Biochemist: The target is the tail terminator protein: MPRLNVMGELREILESALGGVPVRVDLPGERPGTVVVVRRCGGARQDALVDSPQVEVLMWAPTEAEAEGLAERVGDAMSRLPFTRGFCACEELEMRTDYDYVARSPRWYALYRLKTFQPKEG

The starting design is a 93-residue minibinder: SVKLDDPDELLEEVFGNGDDSNLEFLKKFQDKVTDKIKKEYADALKKKDRKKISQIHMDYFDVAEKNDISKEELAKILLKAKDKIENIIKKAQ

Predicted starting complex, target first:
């Protein structure tokens, strides 16, 4: 199972849950004022049916209040993740402010450990 | 009318789904899960604490790995239990 399928599925689920907030797997060259980036940062990549990815979620918004609200919405979406499309468990390891001094933008950071179950495809 | 006061009955009700193969797996799995974790799961369901529920599901995978219990079977059972778990959360008051 390619690692990108897990991240692609996660991106799609979060984008649907967040209604109108772009969710990306890469930092875009021209960053929207409100955007979420998801990145795999750990966990073994294996051909096993059960995988254990670690995922970072970066959440930019124009104000600190909006960034905090976005982080709460992401946390809620992630808490519902275990029963969607083969995501079986999700542990929130960190959720904190993480101001982006380069972009001069409020930003929050979250770190998750997941369990995924996806049968191998042909 | 799910009974959240008996942690072993709760696990069987949520994950058993009337399937004999699930019951055999659950008996092996329940013997390896501590009473503390079982009680925490029942409490998390009662309190609608989704983050804790999902954390405990992660703990269940750690128990399975430590005790050489099939992670694949655990994942299948958890995914099959989706609607029942959501119903329990909705009815908890």

How does it sit?

Structural biologist: Binder helices 4 and 5 lie against the target's strands, around C88 to E92 and R113 to F117, and reach the loop carrying its F83. All structures and binding effects here are computed predictions, not measurements.

Biochemist: The first trial combines K51R and S54V in helix 4. What do the original residues do?

Structural biologist: K51 forms a salt bridge with target E92, and S54 hydrogen-bonds to the backbone of target C90. Predicted affinity falls sharply, with no reliable placement of the binder. Branched valine may crowd the strand, but the mutations are not separated.

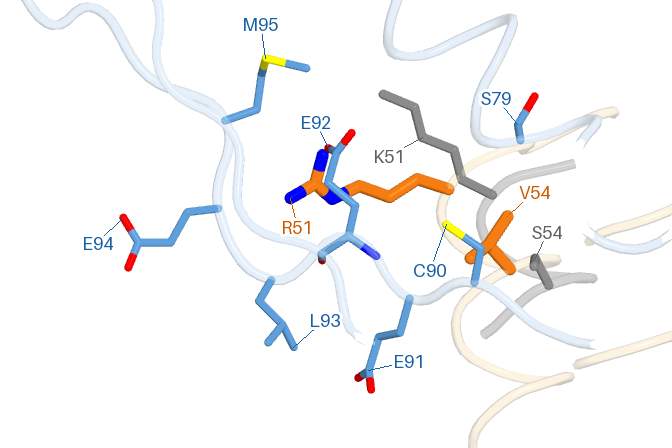
K51R and S54V, overlaid on the parent's pose near target C90 and E92, with old side chains gray, new ones orange and target residues blue. Throughout, dashed lines are the polar contacts of just the one model drawn; the discussion ignores those that don't recur across predictions.

Biochemist: What about F61V, in the same helix?

Structural biologist: F61 rests against target C88, A89 and K115. The variant is predicted to bind far worse, and its pose is uncertain. Valine probably cannot cover the surface that the ring does.

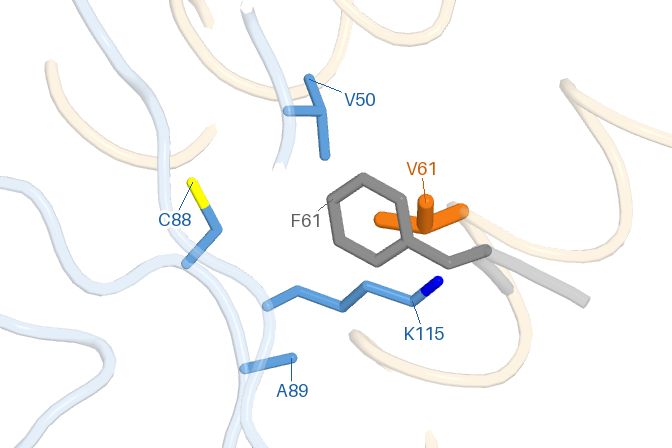
F61V beside target C88, A89 and K115.

Biochemist: And S54Y with F61L?

Structural biologist: These replace the serine bonded to target C90 and the ring over target C88 and A89. The predicted loss is large, and no dependable pose emerges. Tyrosine may be too bulky, leucine may fit poorly, or both.

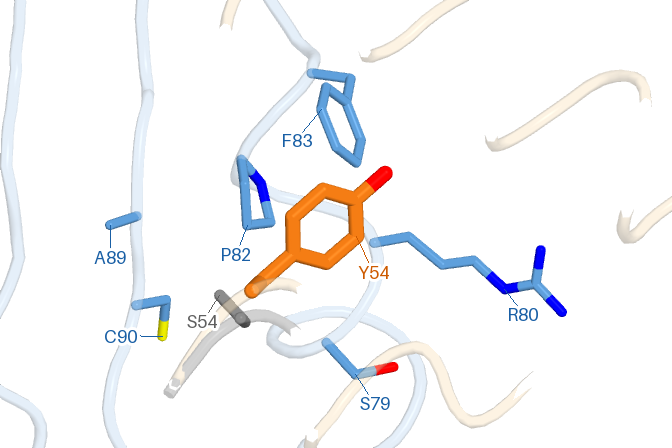
S54Y, overlaid on the parent's pose near target P82 and C90.

Biochemist: Next come D62P in helix 4 and L79Y in helix 5.

Structural biologist: D62 makes a salt bridge with target R113, while L79 touches target G86, C88 and F117. The pair underperforms in silico, without a trustworthy pose. Proline removes the charge and tends to disrupt helices, though tyrosine could also contribute.

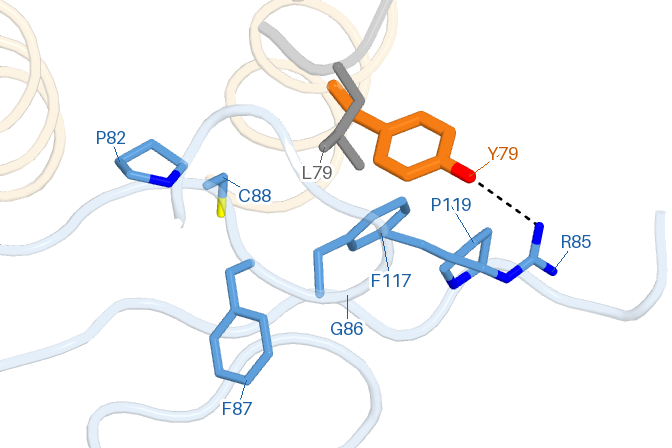
L79Y near target G86, C88 and F117.

Biochemist: How does K51N fare with M58W?

Structural biologist: K51 pairs with target E92, and M58 lies across target A89, E91 and R113 to K115. Predicted affinity drops steeply, and the binder's position is unresolved. Asparagine cannot form a salt bridge, and rigid tryptophan may not fit where flexible methionine does; either could be responsible.

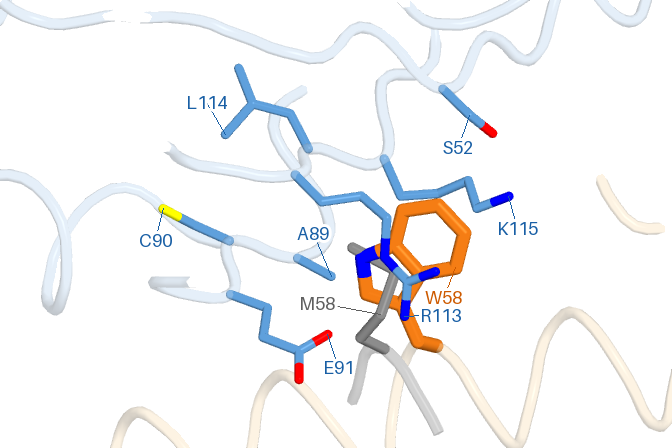
M58W near target A89, E91 and R113 to K115.

Biochemist: What happens with S54A and L78I?

Structural biologist: S54 has its bond to target C90, and L78, in helix 5, only grazes target C88. Predicted affinity rises, and this becomes the parent. A54 nestles against target P82 and C90, and I78 meets target C88. The backbones of binder residues 54 and 55 hydrogen-bond to that of target C90, and binder H57 bonds to the target's C88 backbone. The helices seem to seat more snugly, though neither mutation can take sole credit.

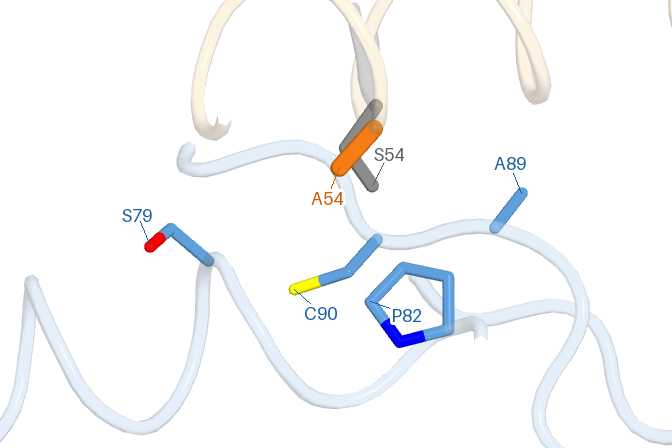
S54A beside target P82 and C90.

Biochemist: Then A54I, on that parent?

Structural biologist: The alanine sits against target P82 and C90. Isoleucine brings a large predicted loss and no credible pose. A branched side chain probably stops the helix from approaching the strand so closely.

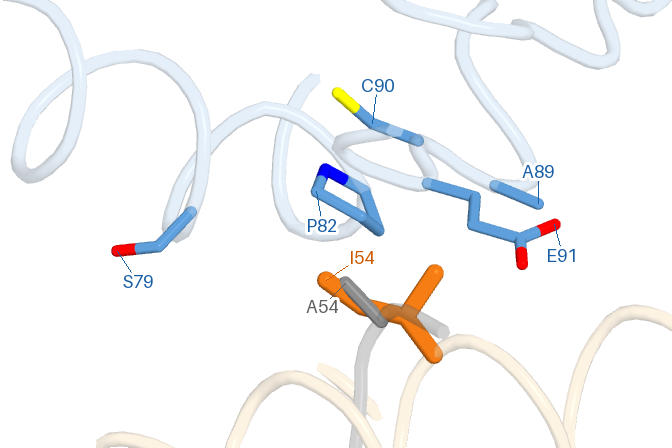
A54I near target P82, A89 and C90.

Biochemist: And R50Y, in helix 4?

Structural biologist: R50 touches target S79 and R80, putting two positive charges close together. Tyrosine outperforms it in silico and is carried forward. Y50 keeps both contacts and adds target F83. Binder E86 also reaches that ring as H57 leaves it, and binder A54 meets target S79. Relief of repulsion and new aromatic contact plausibly both help.

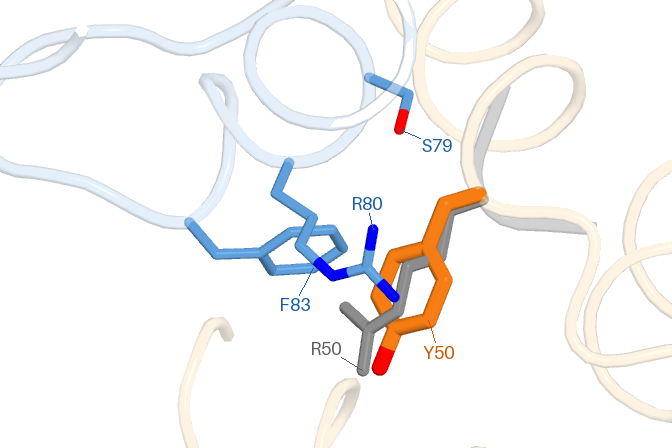
R50Y with target S79, R80 and F83.

Biochemist: What does F61Q do?

Structural biologist: It replaces the ring covering target C88, A89 and K115. The design is predicted to bind much worse, with no convincing pose. A polar amide is probably a poor substitute on this largely nonpolar patch.

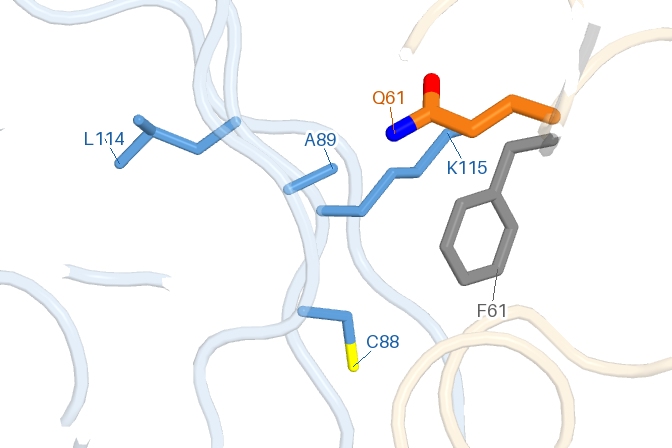
F61Q, overlaid on the parent's pose near target C88, A89 and K115.

Biochemist: How about A75V with K82Q, both in helix 5?

Structural biologist: A75 touches target F117, and K82 touches target F83. Predicted affinity falls a long way. V75 adds target V50 and C88, and Q82 hydrogen-bonds to the backbone at target P82 and F87. However, binder K76, L79 and E86 lose contact with target F117, C88 and F83, respectively. Valine might wedge the helix outward, but its effect is not isolated.

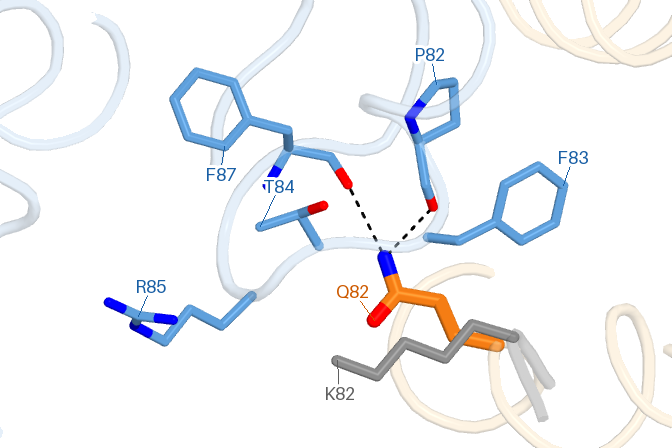
K82Q beside target P82, F83 and F87.

Biochemist: And F61W?

Structural biologist: Again the phenylalanine on target C88, A89 and K115 is replaced, and the result is a large predicted loss. Tryptophan keeps target C88 and K115 but trades A89 for V50. Binder M58 gains target C90, while binder Q55 loses its backbone bond there. The larger ring seems to shift helix 4.

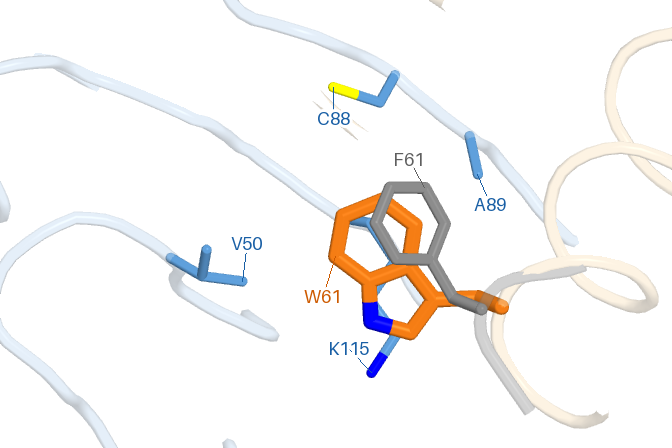
F61W with target V50, C88, A89 and K115.

Biochemist: What about A54M?

Structural biologist: A54 now touches target S79, P82 and C90. The variant underperforms in silico. Methionine retains the backbone bond to target C90 and swaps target P82 for F83 and A89, while binder Q55 loses target E91. Flexibility may make it less disruptive than isoleucine, but the space appears to suit something smaller.

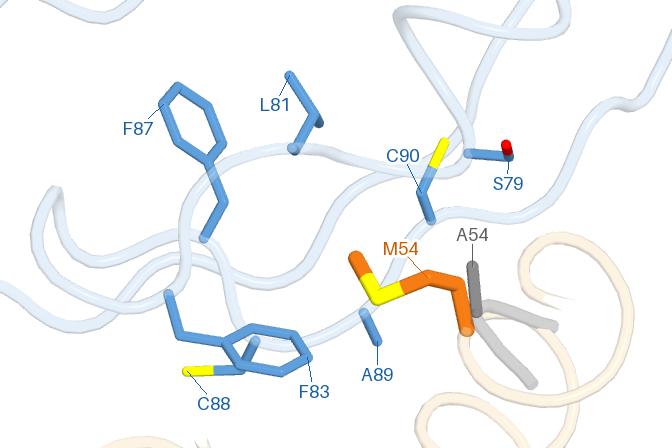
M54, from A54M, among target S79, F83, A89 and C90.

Biochemist: Next is I85F, in helix 5.

Structural biologist: I85 leans on target F83. Predicted affinity falls markedly. The new ring still touches that residue, and binder H57 regains it, but binder Y50 and E86 both lose it. The extra bulk may displace these neighbours.

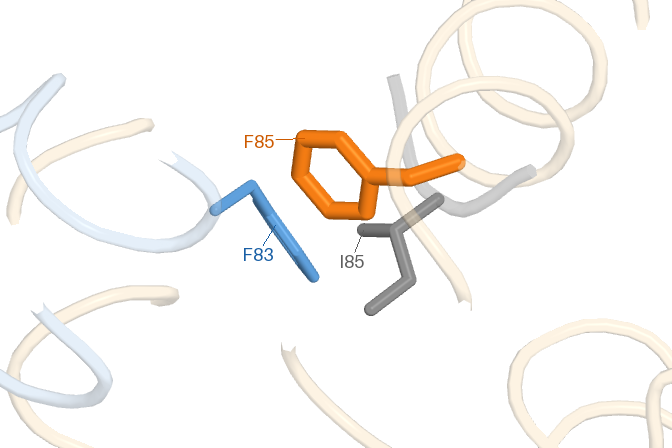
I85F next to target F83.

Biochemist: What of K51R, Q55R and K82S together?

Structural biologist: K51 bridges to target E92, Q55 touches target E91 and bonds to C90 through its backbone, and K82 touches target F83. The combination is predicted to bind worse. R55 and S82 keep those contacts, while R51 turns toward target E72, G75 and S79, forming a salt bridge with E72. That may be a poor exchange for target E92, although serine's shortness could also matter.

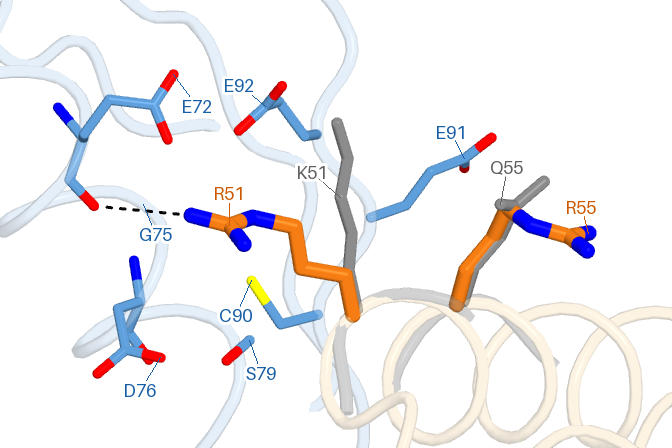
K51R and Q55R near target E72, S79 and C90 to E92.

Biochemist: And Q55K, K71L and L79E?

Structural biologist: Q55 contacts target C90 and E91. In helix 5, K71 just brushes target V50, and L79 touches target G86, C88 and F117. This trial gives a predicted gain and becomes the parent. K55 keeps the glutamine's contacts, and L71 settles against target V50. E79 touches target R85 and F117 and hydrogen-bonds to the G86 backbone, while binder K82 adds target T84. Leucine suits a nonpolar neighbour, and both new charges lie near opposite ones, but the individual contributions are unknown.

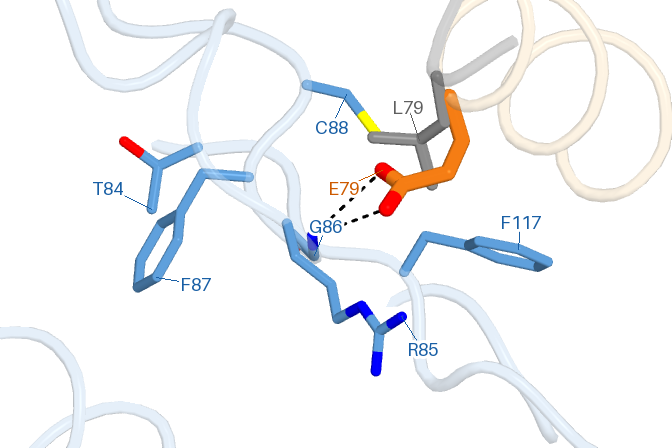
L79E beside target R85, G86 and F117.

Biochemist: What does I89V change?

Structural biologist: I89, in helix 5, touches target F83. Predicted affinity is essentially unchanged, so the parent stays. Valine makes no consistent contact with the target, suggesting that this peripheral interaction contributes little.

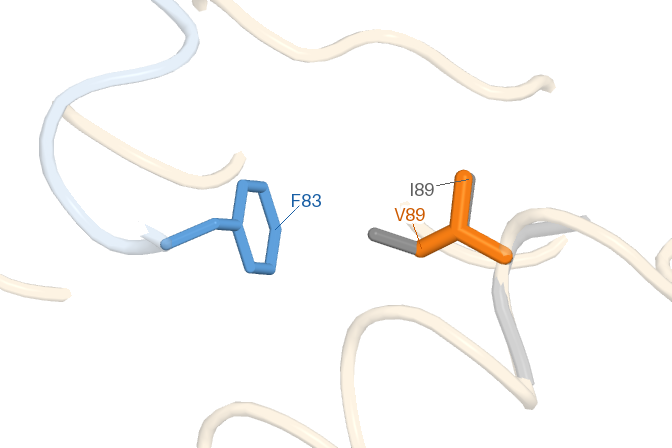
I89V near target F83.

Biochemist: And K55W with I85F?

Structural biologist: K55 contacts target C90 and E91, and I85 contacts target F83. The pair underperforms badly in silico, with no reliable pose. I85F alone already gives a large predicted loss on an earlier parent, so tryptophan's own effect is unclear.

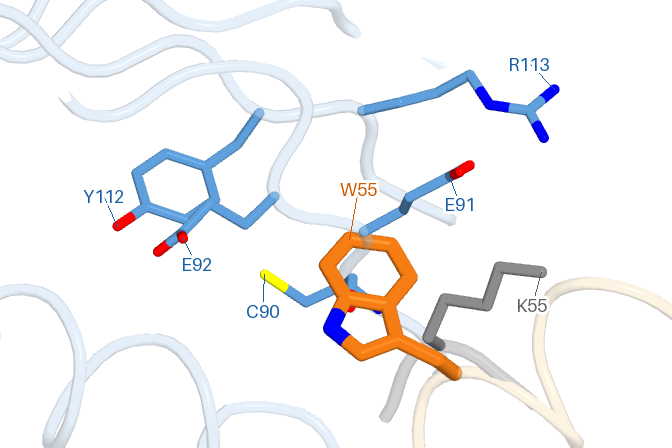
K55W, overlaid on the parent's pose near target C90, E91 and E92.

Biochemist: Which design comes out best overall?

Structural biologist: The one carrying R50Y, S54A, Q55K, K71L, L78I and L79E. It is predicted to bind far better than the start, with a confidently modelled interface.

Its sequence is: SVKLDDPDELLEEVFGNGDDSNLEFLKKFQDKVTDKIKKEYADALKKKDYKKIAKIHMDYFDVAEKNDISLEELAKIIEKAKDKIENIIKKAQ

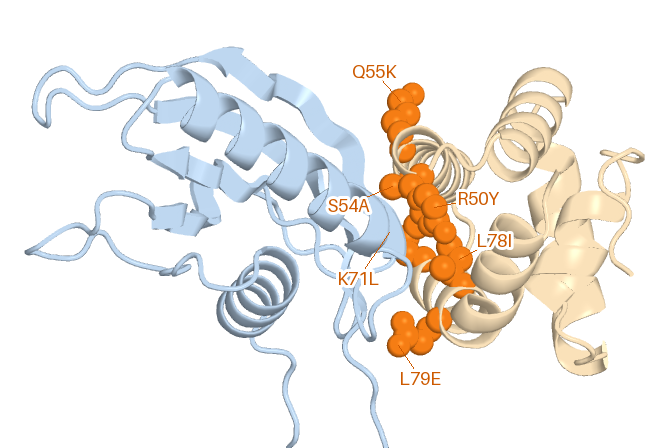
The final complex, with the target pale blue, the binder pale orange and side chains that differ from the start as orange spheres.

Biochemist: So what does this target want from a binder?

Structural biologist: The predictions favor a helix held close to the target's C88 to C90 strand, with small alanine at binder position 54 and backbone hydrogen bonds to target C90. They favor phenylalanine at binder position 61, where smaller, polar and larger replacements all fare poorly. Around target F83, they prefer binder Y50 to an arginine facing target R80, and binder I85 to a bulkier ring, while binder position 89 tolerates shortening.

Other preferences rest on combined mutations and are less certain. These include flexible binder M58 across the strands, salt bridges from binder K51 and D62 to target E92 and R113, and small binder A75 against target F117. Nonpolar binder L71 and I78 appear to suit target V50 and C88, and binder K55 and E79 sit near the opposite charges of target E91 and R85.

The predictions argue against extra bulk at binder positions 54, 61 and 85, probably against proline within helix 4, and against gaining new contacts at the expense of those that already seat the helices.